# Designing a minibinder against a helix-turn-helix domain protein

Target, a helix-turn-helix domain protein: MGGNAYTDGLNYDLIKKAVHGEKDALEEILRVYEPFHNALVTREVIGPDGKIHKEIDEDKKIQVQMHLLEVIQTKWRELI

Starting binder: SKEEKEKLRDKLIEMYLDLTSRVFAKVFEVMKEDNKGLSDEEKQKKVQEAFKVWESKAKEIIELLEKLEKLQ

All structures and binding effects here are computed rather than measured, and they could be mistaken.

## Trial 1: Q48K

The starting binder is the first template, the design against which a replacement is judged. Its Gln48, in helix 2, only grazes target Asp8. Would Q48K bind better or worse?

Better, by prediction. Lys48 hydrogen-bonds to the backbone of target Asp8, probably helped by its longer reach. Q48K joins the template.

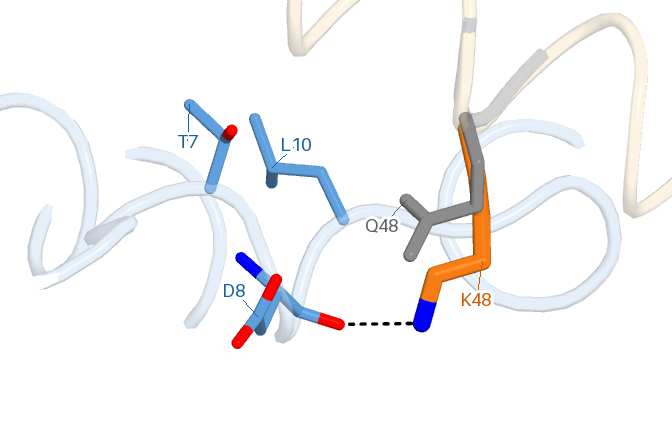
Q48K with target Thr7, Asp8 and Leu10; in close-ups the old side chain is gray, the new one orange and the target's residues blue. The close-ups each come from a single predicted structure, whose polar contacts are dashed; only those that persist from model to model count as bonds in the text.

## Trial 2: S21D

Binder Ser21, in helix 1, hydrogen-bonds to target His67. Is S21D worse at binding than the template?

Yes, it is predicted to be worse. Asp21 keeps that bond and adds a salt bridge to target Lys75, but this may not repay the cost of stripping water from a charged group. Ser21 stays.

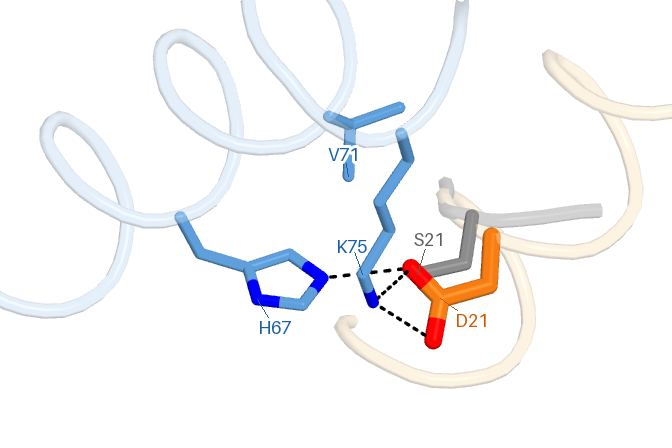
S21D with target His67, Val71 and Lys75.

## Trial 3: E55D

Binder Glu55, in helix 2, lies against target Ala5, Tyr6, Thr7 and Phe36. It hydrogen-bonds to the backbone of Tyr6 and Thr7 and to the Thr7 side chain. Which way does E55D shift affinity?

Downward; predicted affinity drops. Asp55 holds the backbone bonds but loses target Phe36 and the bond to the Thr7 side chain. The charge is the same, so the shorter reach is the likely cause. Glu55 stays.

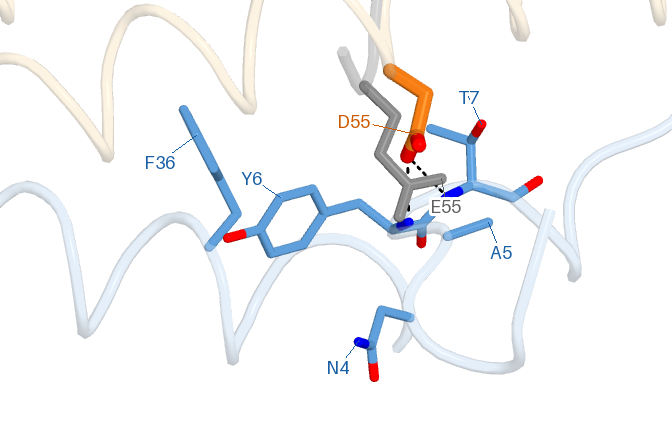
E55D with target Ala5, Tyr6, Thr7 and Phe36.

## Trial 4: I62L

Binder Ile62, in helix 2, rests on target Phe36 and Ala39. Is I62L a stronger binder?

No, it is modelled as weaker. Leu62 touches the same residues, while binder Glu55 loses target Phe36 and its bond to the Thr7 backbone. Moving the side chain's branch point may disturb the packing nearby. The template keeps Ile62.

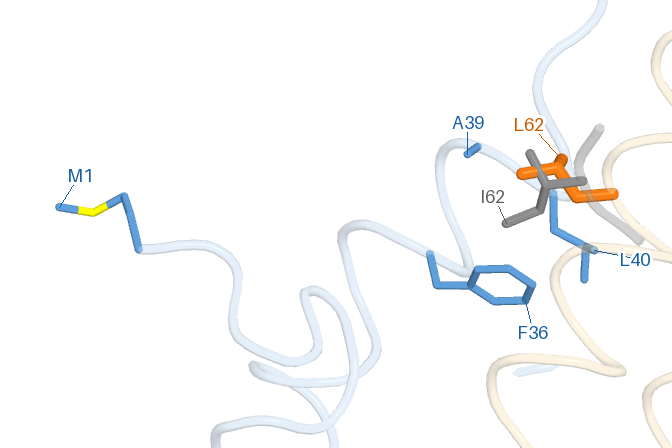
I62L with target Phe36, Ala39 and Leu40.

## Trial 5: F28M

Binder Phe28, in helix 1, sits against target Val19, Lys75 and Trp76. Would F28M bind better or worse than the template?

Far worse, in the prediction. Met28 keeps those neighbours and also reaches target Ile15 and Ile72, though binder Phe24 loses target Ile15 and Tyr33. A flexible chain probably fills this site less snugly than a flat, rigid ring. Phe28 stays.

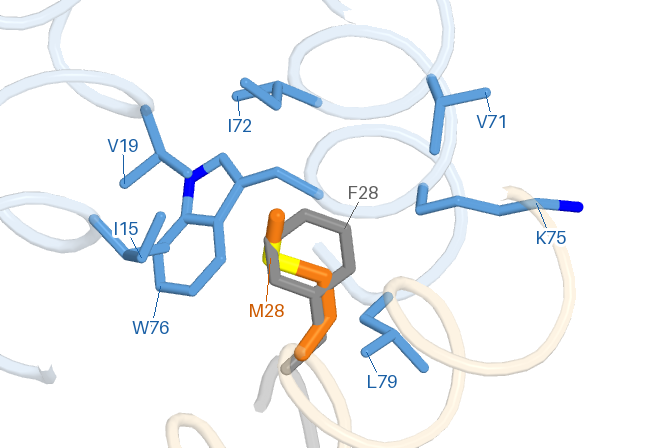
F28M with target Ile15, Val19, Ile72, Lys75 and Trp76.

## Trial 6: Y16M

Binder Tyr16, in helix 1, touches target His37 and Leu40 and hydrogen-bonds to the histidine. Is Y16M worse at binding than the template?

Yes, its computed binding is worse. Met16 retains only target Leu40. It has neither a ring nor a hydroxyl to offer His37, which likely explains the decline. Tyr16 is retained.

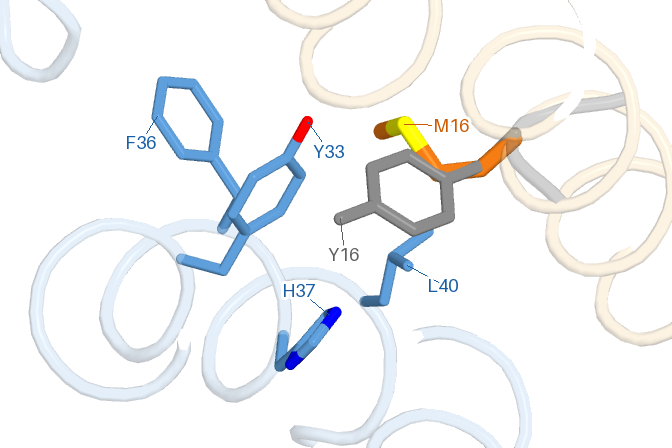
Y16M with target Phe36, His37 and Leu40.

## Trial 7: K59S

Binder Lys59, in helix 2, leans on target Phe36. In which direction does K59S move affinity?

Downward; predicted affinity falls steeply. Ser59 hardly reaches the ring, and binder Glu55 loses part of its hold on target Thr7. Lysine's long hydrocarbon stem may both cover the ring and support Glu55, a helical turn away. Lys59 stays.

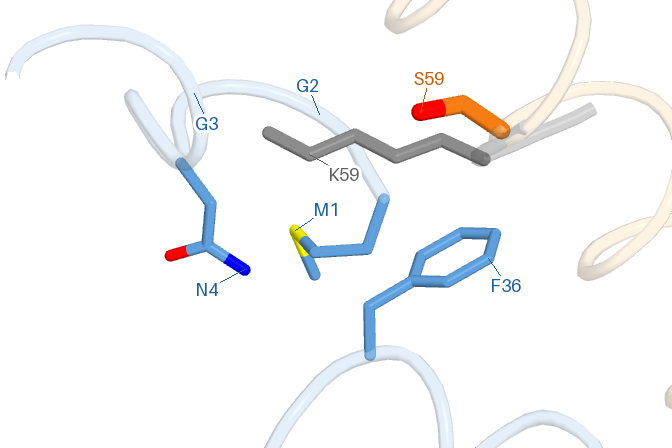
K59S with target Met1, Gly2, Asn4 and Phe36.

## Trial 8: K43M

Binder Lys43, in helix 2, lies along target Tyr12. Is K43M a stronger binder?

No, it is predicted to be far weaker. Met43 still touches Tyr12, so its own contacts do not explain the drop. Losing a positive charge near the ring could matter, as could binder Phe24 and Val27 slipping off target Ile15. The replacement is discarded.

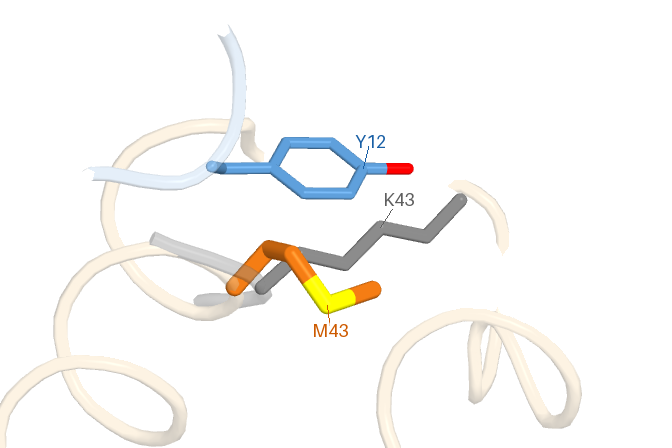
K43M with target Tyr12.

## Trial 9: F51L

Binder Phe51, in helix 2, nestles against target Leu10 and Ile15. Would F51L bind better or worse than the template?

Worse, as modelled. Leu51 keeps both partners, but binder Phe24 loses target Ile15 and Tyr33. The smaller side chain probably leaves this hydrophobic cluster less well filled. Phe51 stays.

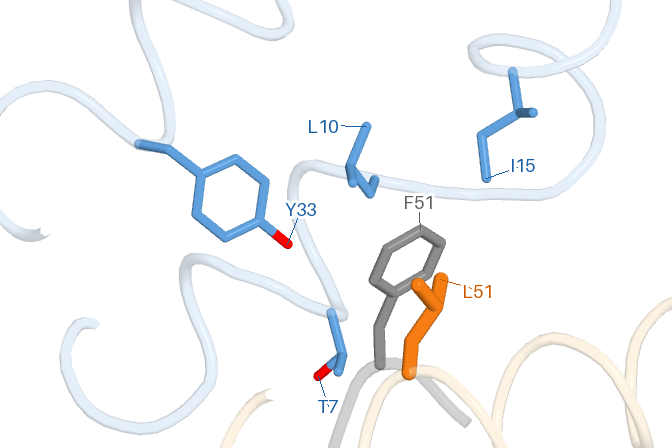
F51L with target Leu10, Ile15 and Tyr33.

## Trial 10: F28L

In the template, binder Phe28 contacts target Val19, Lys75 and Trp76. Is F28L worse at binding?

Yes, it is predicted to be far worse. Leu28 keeps target Lys75 and Trp76 but loses Val19. Together with the methionine result, this suggests that hydrophobicity alone is not enough and that the ring's size and shape matter. The template is unchanged.

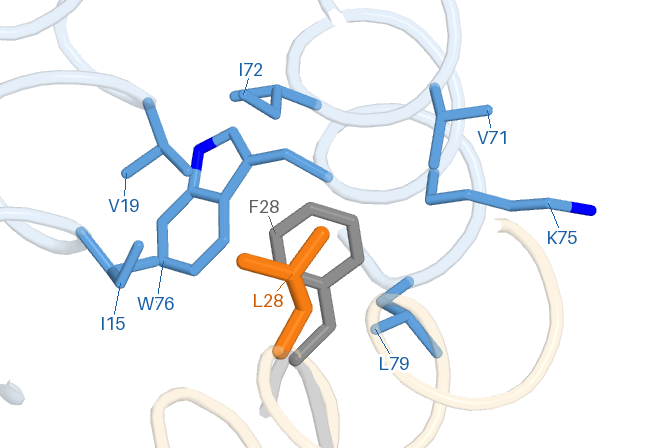
F28L with target Val19, Lys75 and Trp76.

## Trial 11: V47I

Binder Val47, in helix 2, touches target Asn11 and Tyr12. Which way does V47I shift affinity?

Neither way; predicted affinity is about the same. Ile47 stays on target Tyr12 and loses Asn11, which binder Gln44 now touches. The extra carbon seems to be tolerated without adding anything useful, and Val47 stays.

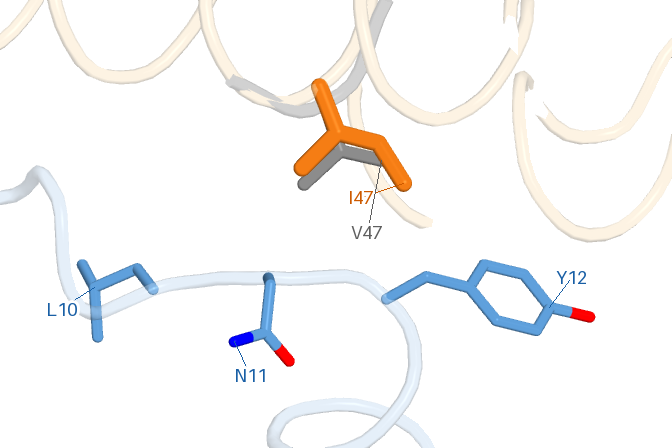
V47I with target Leu10, Asn11 and Tyr12.

## Trial 12: Q44D

Binder Gln44, in helix 2, rests on target Tyr12 and hydrogen-bonds to its backbone and to target Asp13. Is Q44D a stronger binder?

Yes, it is predicted to be stronger. Asp44 keeps the Tyr12 interactions but not the Asp13 bond. Elsewhere, binder Lys48 loses its bond to target Asp8, while binder Lys59 gains target Met1 and Asn4. A short, charged side chain may accept the backbone hydrogen bond more firmly, though the contacts leave the cause open. Q44D joins Q48K in the template.

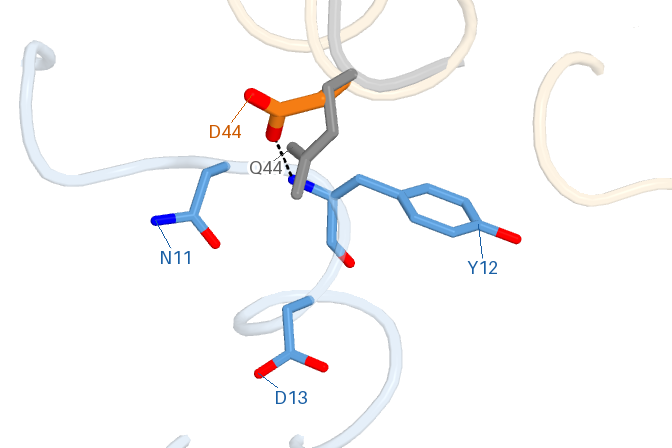
Q44D with target Asn11, Tyr12 and Asp13.

## Trial 13: E55D

In the updated template, binder Glu55 still hydrogen-bonds to target Tyr6 and Thr7 and touches Ala5 and Phe36. Would E55D bind better or worse here?

Far worse, by prediction. Asp55 keeps its bonds to target Thr7 and picks up Asn4, but loses Ala5, Phe36 and the Tyr6 backbone bond. In both settings, aspartate appears too short to span everything glutamate does. Glu55 stays.

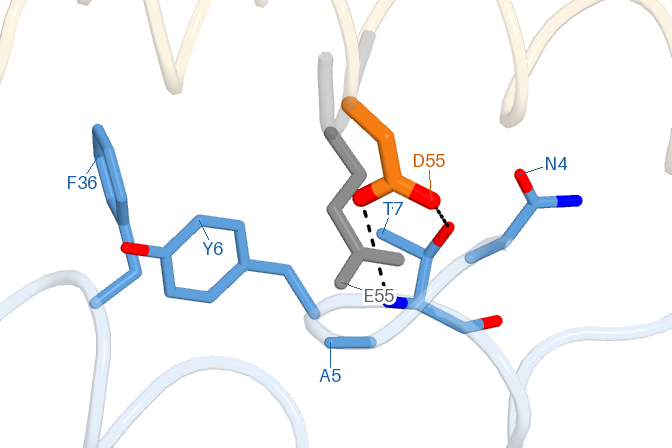
E55D with target Asn4, Ala5, Tyr6, Thr7 and Phe36.

## Trial 14: F51H

The ring of binder Phe51 lies on target Leu10 and Ile15. Is F51H worse at binding than the template?

Yes, computed binding is far worse. His51 keeps target Leu10, touches Thr7 and hydrogen-bonds to Tyr33, but leaves Ile15. The new bond probably cannot make up for placing a smaller, polar ring on a hydrophobic patch. Phe51 is retained.

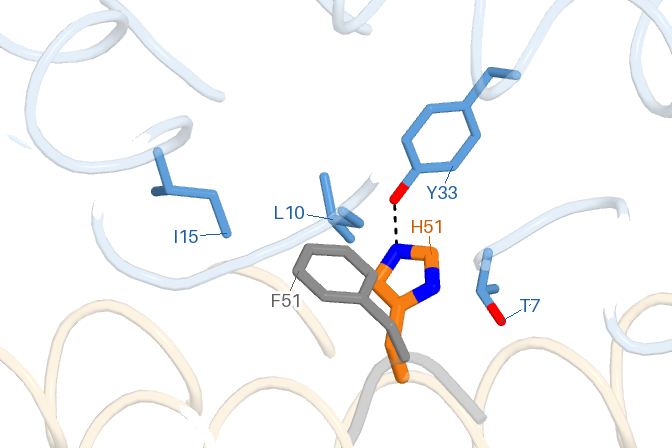
F51H with target Thr7, Leu10, Ile15 and Tyr33.

## Trial 15: F51W

Binder Phe51 bridges target Leu10 and Ile15. In which direction does F51W, with its larger ring system, move affinity?

Downward; predicted affinity drops sharply. Trp51 contacts target Gly9, Leu10, Val32, Tyr33 and Phe36 but not Ile15, and binder Trp54 loses target Thr7. The bulkier ring seems to settle in a different spot and disturb its neighbours. The replacement is discarded.

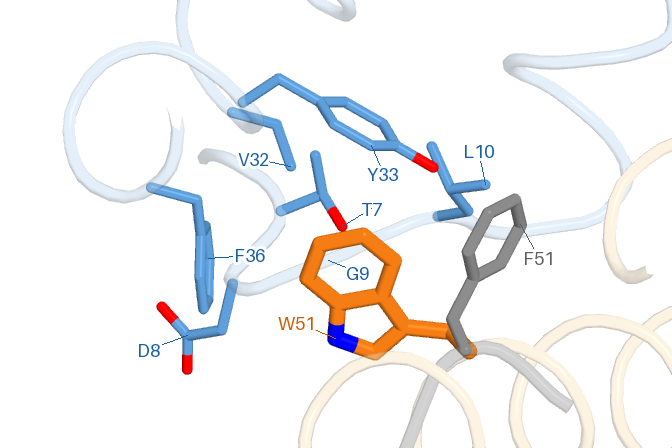
F51W with target Gly9, Leu10, Val32, Tyr33 and Phe36.

## Trial 16: K32L

Binder Lys32, in helix 1, only brushes target Leu79. Is K32L a stronger binder?

Yes, it is modelled as stronger. Leu32 settles against target Trp76 and Leu79. A nonpolar side chain likely suits them better than a charged one, extending the hydrophobic surface beside binder Phe28. K32L joins Q44D and Q48K in the template.

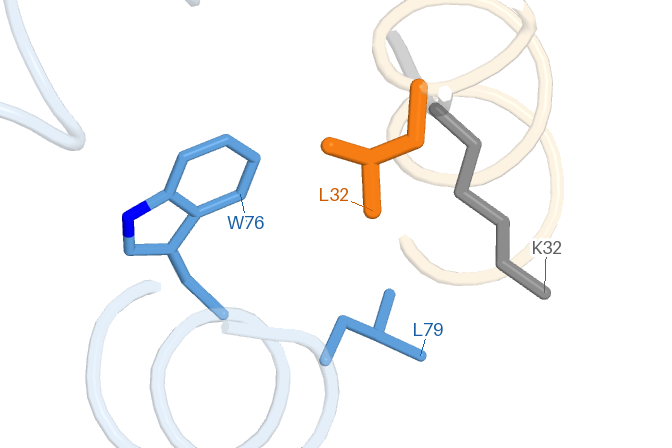
K32L with target Trp76 and Leu79.

## Trial 17: F51N

In this template, binder Phe51 still meets target Leu10 and Ile15. Would F51N bind better or worse?

Far worse, in the prediction. Asn51 touches target Leu10 and hydrogen-bonds to Tyr33 but loses Ile15. As with histidine, a polar bond appears to be a poor trade for hydrophobic bulk. Phe51 stays.

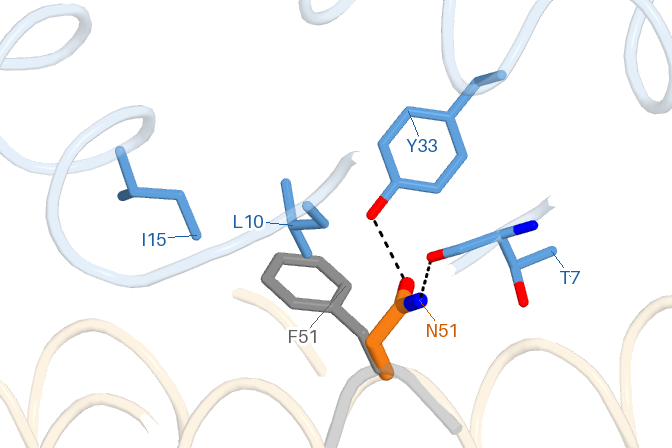
F51N with target Leu10, Ile15 and Tyr33.

## Trial 18: F24W

Binder Phe24, in helix 1, sits among target Tyr33, Leu68, Val71 and Ile72. Is F24W worse at binding than the template?

No, it is predicted to be about equivalent. Trp24 keeps target Leu68, Val71 and Ile72, adds Ile15 and Ile29, and hydrogen-bonds to Tyr33. The pocket seems to have room for a larger ring, but the contacts do not explain why no gain follows. Phe24 stays.

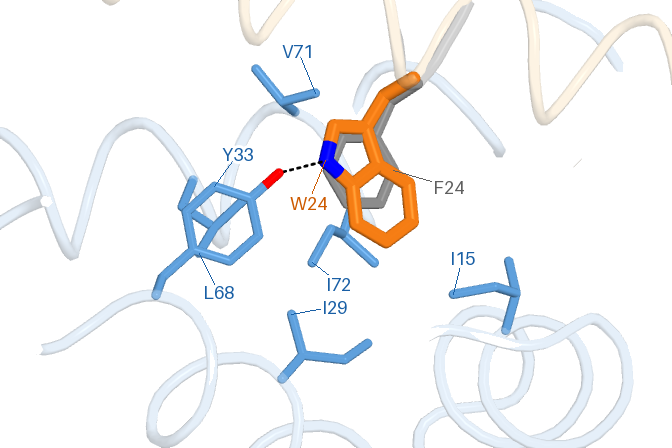
F24W with target Ile15, Ile29, Tyr33, Leu68, Val71 and Ile72.

## Trial 19: F51W

With Leu32 now in the binder, its Phe51 rests on target Leu10 and Ile15 as before. Which way does F51W shift affinity in this setting?

Downward; predicted affinity drops, though less sharply than in trial 15. Trp51 again trades target Ile15 for Gly9, Val32, Tyr33 and Phe36, and binder Trp54 again loses target Thr7. The repeated pattern suggests a local misfit. Phe51 stays.

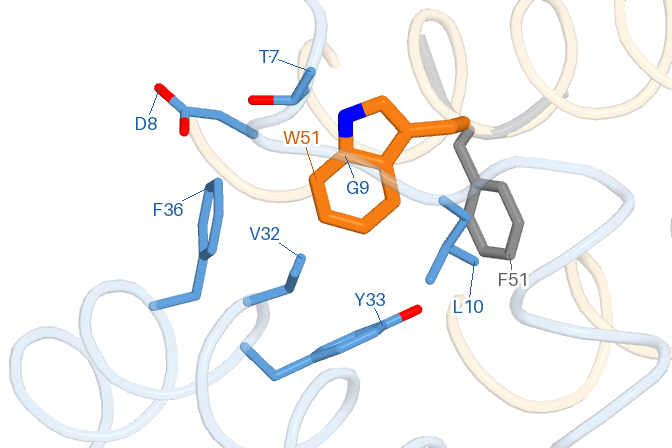
F51W with target Thr7, Gly9, Leu10, Val32, Tyr33 and Phe36.

## What this target wants from a binder

The best design carries K32L, Q44D and Q48K. It is predicted to bind far better than the starting binder, with a confidently modelled interface.

Final binder: SKEEKEKLRDKLIEMYLDLTSRVFAKVFEVMLEDNKGLSDEEKDKKVKEAFKVWESKAKEIIELLEKLEKLQ

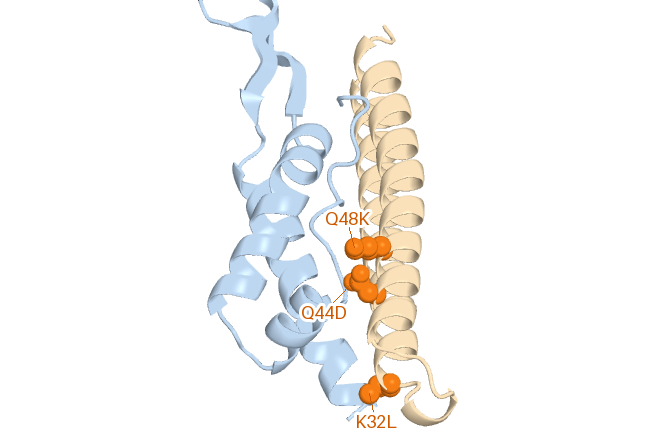
The final complex, with the target pale blue, the binder pale orange and the side chains changed by K32L, Q44D and Q48K as orange spheres.

The predictions favor a core of well-fitted aromatic rings. Binder position 28 prefers phenylalanine against target Val19, Lys75 and Trp76, and position 51 prefers it against target Leu10 and Ile15. Binder position 24 accepts phenylalanine or tryptophan. Tyrosine suits position 16, where it bonds to target His37, and leucine suits position 32, beside target Trp76 and Leu79.

Along binder helix 2, they favor polar side chains of the appropriate length: a short Asp44 at the backbone of target Tyr12, a longer Glu55 reaching target Tyr6, Thr7 and Phe36, and lysines at binder positions 43, 48 and 59. On the same helix, position 62 prefers isoleucine to leucine, while position 47 takes valine or isoleucine.

They disfavor aliphatic substitutes for the rings at binder positions 16, 28 and 51, and polar or larger side chains at 51. They also count against shortening binder Glu55 or Lys59, methionine at 43 and aspartate at 21. Several of these replacements add contacts and still lower predicted affinity, so a side chain's fit and its effect on its neighbours appear to matter more than how much it touches.